# Substitutions in a minibinder against the At1g61610 lectin domain

The target was the bulb-type lectin domain of the putative G-type lectin S-receptor-like serine/threonine-protein kinase At1g61610 from Arabidopsis thaliana.

Target sequence: SNSFTRNHTIREGDSLISEDESFELGFFTPKNSTLRYVGIWYKNIEPQTVVWVANREKPLLDHKGALKIADDGNLVIVNGQNETIWSTNVEPESNNTVAVLFKTGDLVLCSDSDRRKWYWES

Starting binder: SKKEINKELRELNKKTKEFIKEFMEYKKKGDNEGQMKAALKYRDLSPGVEEAVEKIKKMSPKEQAKALDELLKKVLKDYNERVDELIALYIQQ

Folding the sequences together gives this model.
Amino acid sequence: SNSFTRNHTIREGDSLISEDESFELGFFTPKNSTLRYVGIWYKNIEPQTVVWVANREKPLLDHKGALKIADDGNLVIVNGQNETIWSTNVEPESNNTVAVLFKTGDLVLCSDSDRRKWYWES
Amino acid sequence: SKKEINKELRELNKKTKEFIKEFMEYKKKGDNEGQMKAALKYRDLSPGVEEAVEKIKKMSPKEQAKALDELLKKVLKDYNERVDELIALYIQQ
């Protein structure tokens, strides 16, 4: 799947895959680190080549994090204590939003009813 | 500054995406010469690309394909190292 909506949750072991299968979004630990991040990388290219990292400033300390759409429609990362550690921090016109991973490797938060209405992009 | 670092990350990522797209399109066609042209076009991503391409030009087509796969890995390794450096600098700001 290349997208998800409110009340769906991406957790450790889950991922989004762009429609052309070029890009994958999920949880990873950089080489020589114990810290966990959400990022986007090329699905079939070695070495792992990360094109974007969400929670650069506030890594996850374990494997219990989740990526989800919050009640206000923002895309957020929460830790195992359900504390928000990263957010798109936008003001969507409604909370009916969708996160879409495009074949360009861009993650976009848009209106689910009108996917041409973009609120945020990576 | 964080602003300058973010700009550099975006530019590096954009250039690397363009390189991968062109390089892999030529690989799908079996076009070794196209892959070498793409590597040279984006040579600023990784040191030593010009020298590597000059060596590859002298190889048989089968050997070129193998060397081009290794060149891609080198460029992506250098990209990953630069991204790690920029993220470390970003956090220090």

Nothing was measured: all structures and effects on binding were computed.

## Binder helices 1 and 4

The first variant changed the binder's Asn13, Lys73 and Tyr79 each to Trp. On the target, Asn13 had hydrogen-bonded to the Val51 backbone, Lys73 had rested on Pro47, and Tyr79 had touched Thr49 and bonded to the Val50 backbone. The predicted effect on affinity was strongly detrimental compared with the start. The binder could not be placed reliably, perhaps because the large rings crowded the interface.

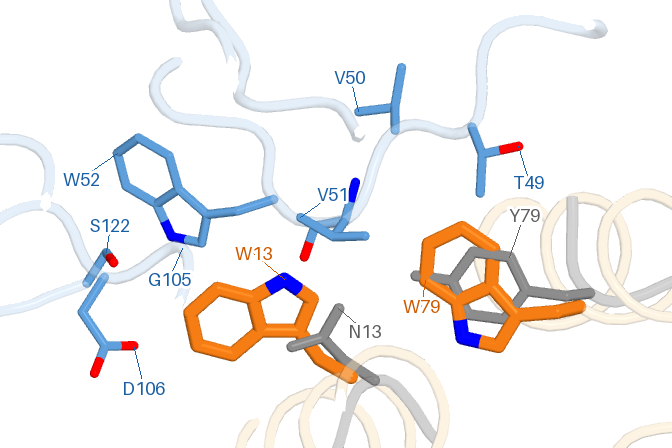
Asn13 to Trp and Tyr79 to Trp near target Thr49, Val50 and Val51, with old side chains gray, new ones orange and target residues blue. Each close-up shows one of several predicted models, with close polar atoms joined by dashes; only those that persist from model to model count as bonds in the text.

Next came Ile20 to Trp and Leu76 to Ile. Ile20 had lain against the target's Tyr42 and Ile45, and Leu76 against its Pro47. The pair was predicted to be highly unfavorable for binding. No dependable complex emerged. Both positions stayed hydrophobic, so shape probably mattered at one or both.

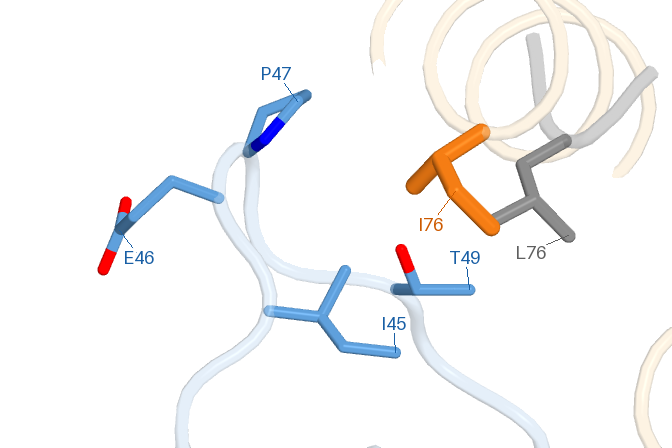
Leu76 to Ile beside target Ile45, Pro47 and Thr49.

The binder was then changed by Lys17 to Leu and Asn80 to Thr. On the target, Lys17 had touched Val51, hydrogen-bonded to the Thr104 backbone and formed a salt bridge with Asp106, while Asn80 had bonded to the Gln48 backbone. Predicted binding was impaired, and the new contacts were uncertain. Leucine can make neither of lysine's polar interactions, and threonine may have been too short.

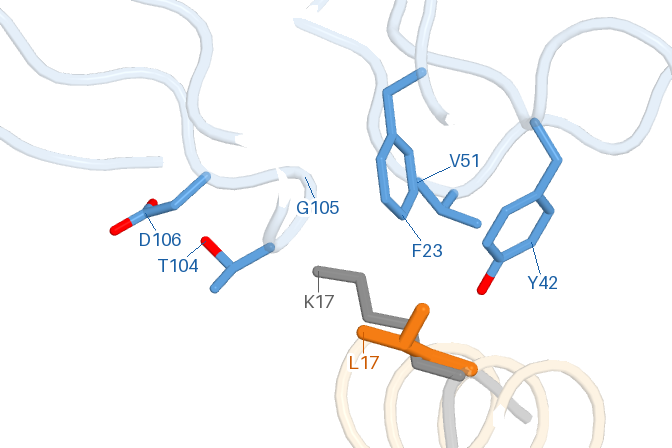
Lys17 to Leu near target Val51, Thr104 and Asp106.

Another variant combined Lys2 to Asn with Lys17 to Phe. These lysines had formed salt bridges with the target's Glu57 and Asp106, respectively. Introducing both substitutions sharply lowered predicted affinity and left the binder's placement unresolved. Removing positive partners from acidic residues was a plausible cause.

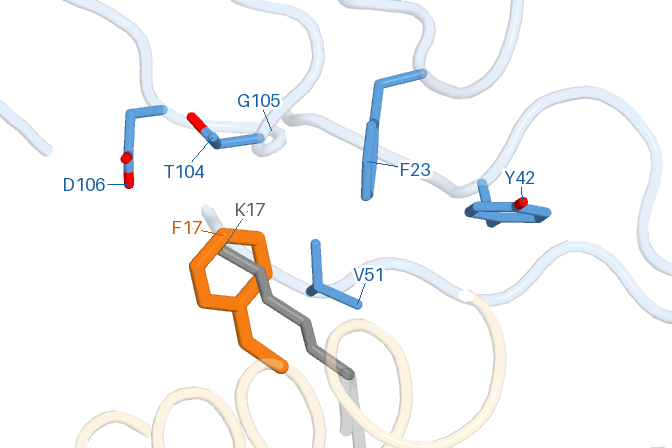
Lys17 to Phe near target Phe23, Val51 and Asp106.

## Around the target's Tyr42 to Val50 segment

Tyr79 to Val and Asn80 to Leu replaced the residues bonded to the target backbone at Val50 and Gln48. The change seemed to hurt predicted binding badly. There was no trustworthy arrangement to inspect, but neither new side chain can form a hydrogen bond, which may explain the loss.

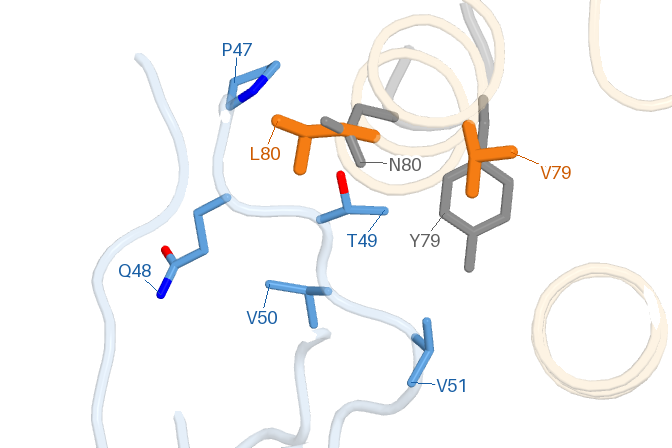
Tyr79 to Val and Asn80 to Leu along target Gln48, Thr49 and Val50.

Ile20 to Trp was then joined by Leu76 to His and Tyr90 to Lys. The first two positions had covered the target's Tyr42, Ile45 and Pro47, and Tyr90 had touched and hydrogen-bonded to its Glu57. The expected effect on affinity was severely detrimental, with no clear binding geometry. Lysine could in principle pair with glutamate, but disrupted packing may have outweighed any attraction.

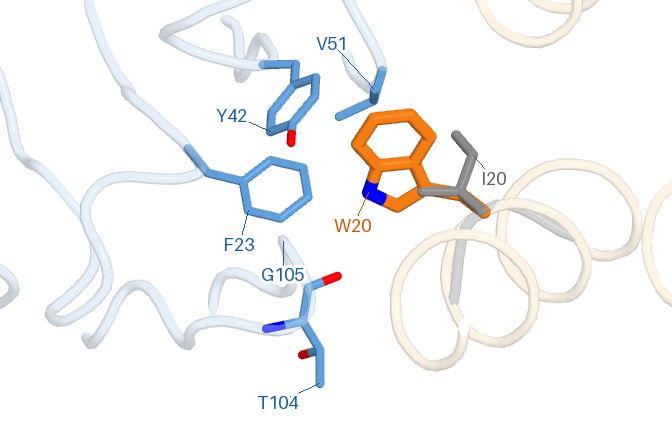
Ile20 to Trp near target Phe23, Tyr42 and Val51, with the old binder overlaid on the new pose.

The next variant carried Asn80 to Arg and Glu81 to Ile. Asn80 had bonded to the target's Gln48 backbone, whereas Glu81 had lacked a lasting partner. The combination was computed to be very unfavorable for binding, and its contacts could not be assigned. Arginine can donate hydrogen bonds, but may have been too long here.

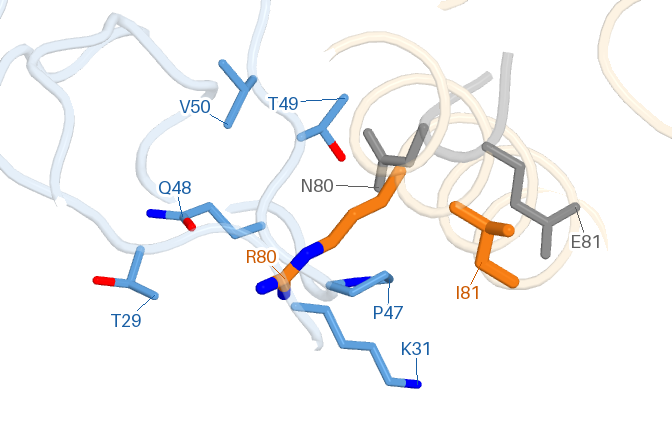
Asn80 to Arg and Glu81 to Ile near target Lys31, Gln48 and Thr49.

The binder next received Glu11 to Lys and Asn80 to Lys. Of the old residues, only Asn80 had steadily engaged the target, at Gln48. What followed was a large predicted impairment of binding, without a settled pose. Losing Asn80 was again the likelier cause, though the charge reversal at position 11 could have contributed.

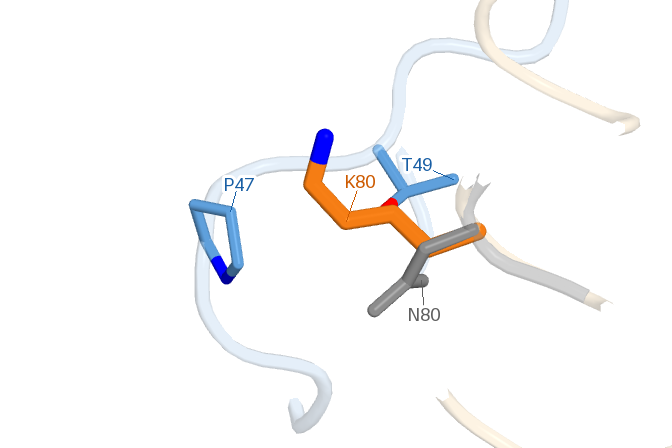
Asn80 to Lys near target Pro47 and Thr49, with the old binder superimposed on the new pose.

## The target's Arg56 and Asp106

Asn6 to Glu was paired with Lys17 to Arg. Asn6 had hydrogen-bonded to the target's Arg56, and Lys17 had engaged its Val51, Thr104 and Asp106. Introducing the pair raised predicted affinity, and this variant replaced the start as the best design so far. Arg17 kept all of lysine's interactions, consistent with a preference for a long, positive side chain. Glu6 made no persistent contact, so the contacts did not explain the gain.

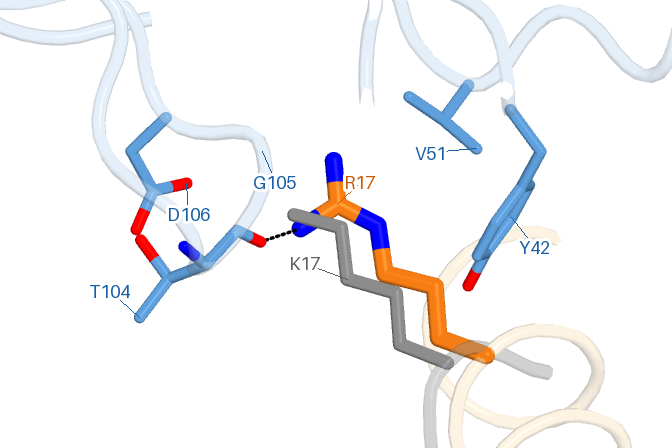
Lys17 to Arg beside target Val51, Thr104 and Asp106.

## The target's Pro47 loop and Tyr42

With Glu6 and Arg17 carried forward, the next substitutions were Lys73 to His, Tyr79 to Leu and Asn80 to Leu. The old residues had lined the target loop from Pro47 to Val50. The change appeared to hurt modelled binding greatly. No reliable complex formed, plausibly because the leucine side chains could not hydrogen-bond to the loop's backbone.

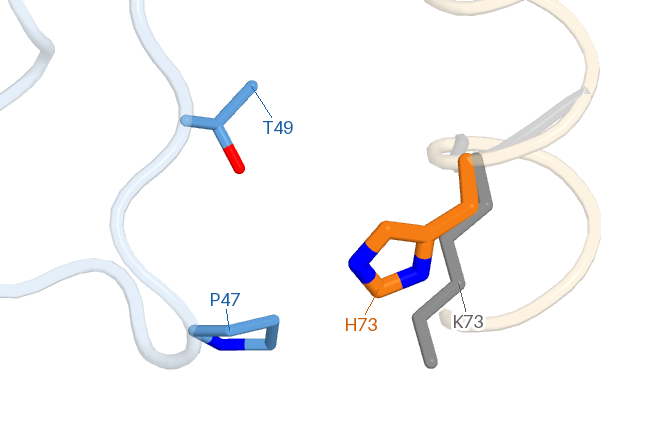
Lys73 to His near target Pro47 and Thr49, with the old binder overlaid on the new pose.

Ile20 to Asn and Leu76 to Tyr altered residues resting on the target's Tyr42 and Pro47, respectively. The computed effect on affinity was strongly detrimental, and the binder's position was uncertain. Polar asparagine may have suited the aromatic surface poorly, or tyrosine may have been too bulky beside the proline.

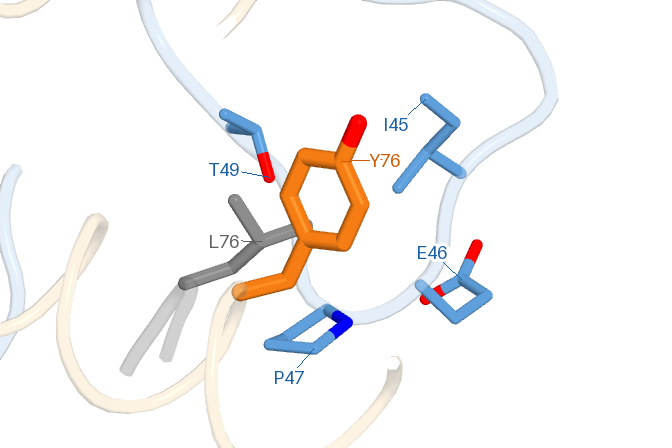
Leu76 to Tyr beside target Ile45, Glu46 and Pro47.

Then came Ile20 to Val and Tyr79 to Arg. Ile20 had touched the target's Tyr42, and Tyr79 its Thr49 and Val50 backbone. The pair was predicted to be highly favorable for binding, and both entered the best design so far. Val20 still met the target's Tyr42, and Arg79 preserved tyrosine's packing and hydrogen bond. Elsewhere, Arg17 gained contact with the target's Phe23, while Lys73 left its Pro47. A smaller hydrophobe and a flexible hydrogen-bond donor may have let the helices settle better, though neither was tested alone.

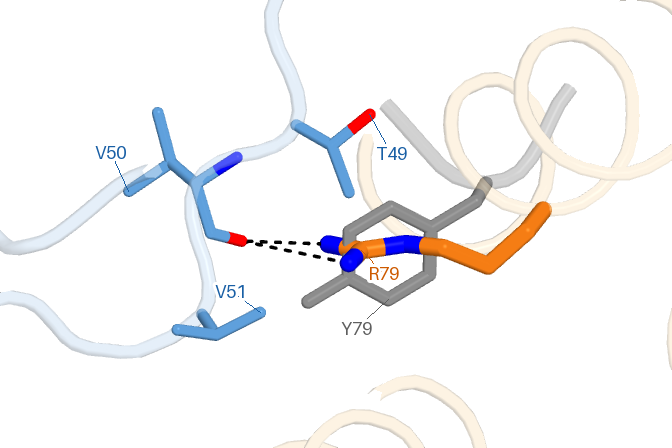
Tyr79 to Arg against target Thr49, Val50 and Val51.

## Binder position 17 and helix 4

That design was changed by Arg17 to Lys, Arg79 to Tyr and Asn80 to Lys. On the target, Arg17 had contacted Phe23, Val51, Thr104 and Asp106, while Arg79 and Asn80 had held Gln48 through Val50. A large impairment of predicted binding followed, with no dependable structure. Two substitutions restored starting residues that had supported a defined interface, casting suspicion on Lys80, although losing Arg79 may also have mattered.

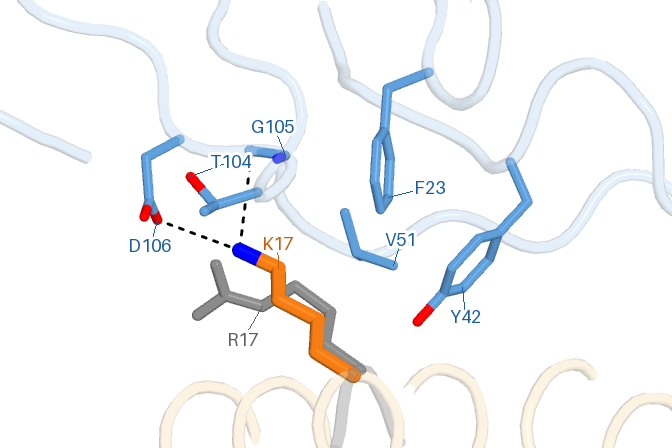
Arg17 to Lys near target Phe23, Thr104 and Asp106.

From the same design, Arg17 to Lys was combined with Lys77 to Glu and Ile87 to Leu. Arg17 had the contacts just described, while Lys77 and Ile87 had only grazed the target's Pro47 and Arg56, respectively. Introducing these raised predicted affinity, and all three were kept. Lys17 lost the target's Phe23 but retained the other partners. Glu77 settled against the target's Pro47, and Leu87 against its Val53 and Arg56. Glu6 and Ile91 also gained packing on the target's Arg56 and Pro59, respectively. This broader contact probably helped, but no single substitution could be credited.

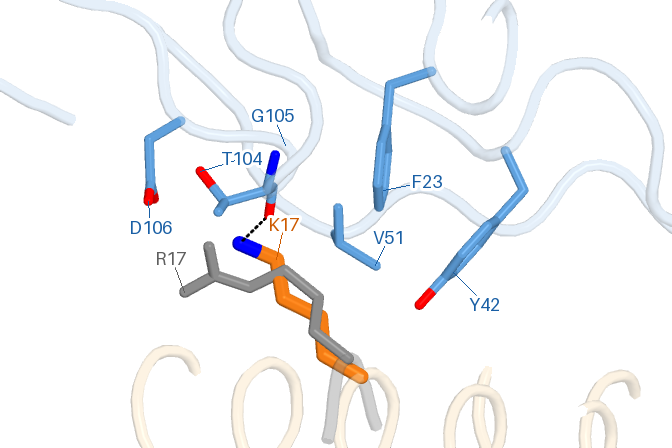
Arg17 to Lys among target Phe23, Val51, Thor104 and Asp106.

## The whole interface

This last variant was the best overall, with far better predicted binding than the start.

Final binder: SKKEIEKELRELNKKTKEFVKEFMEYKKKGDNEGQMKAALKYRDLSPGVEEAVEKIKKMSPKEQAKALDELLKKVLEDRNERVDELLALYIQQ

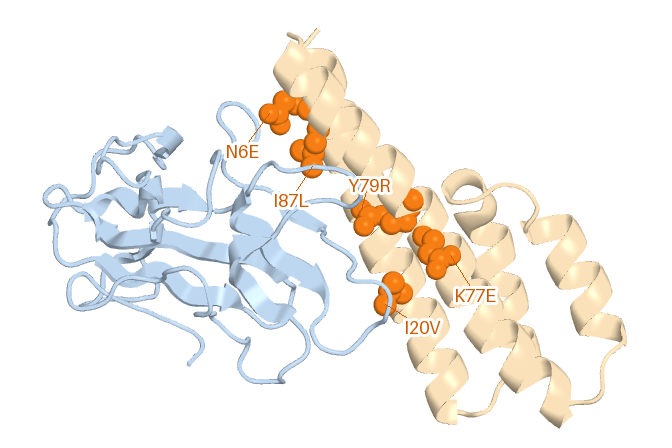
The final complex, with the target pale blue, the binder pale orange and side chains that differ from the start as orange spheres.

On binder helix 1, the predictions favored lysine or arginine at 17, facing the target's Asp106, and a compact hydrophobe such as valine at 20, against its Tyr42. The best design also bonded Asn13 to the target's Val51 backbone, and paired Lys2 and Glu6 with its oppositely charged Glu57 and Arg56.

On helix 4, they favored Leu76 against the target's Pro47 and hydrogen bonds to its loop backbone from Arg79 and Asn80. Glu77, Leu87, Tyr90 and Ile91 supplied further packing.

Because substitutions always came in groups, individual preferences remained inferences. With that caution, the predictions argued against hydrophobic residues at 17, tryptophan or asparagine at 20, valine, leucine or tryptophan at 79, and every tested replacement of Leu76 or Asn80.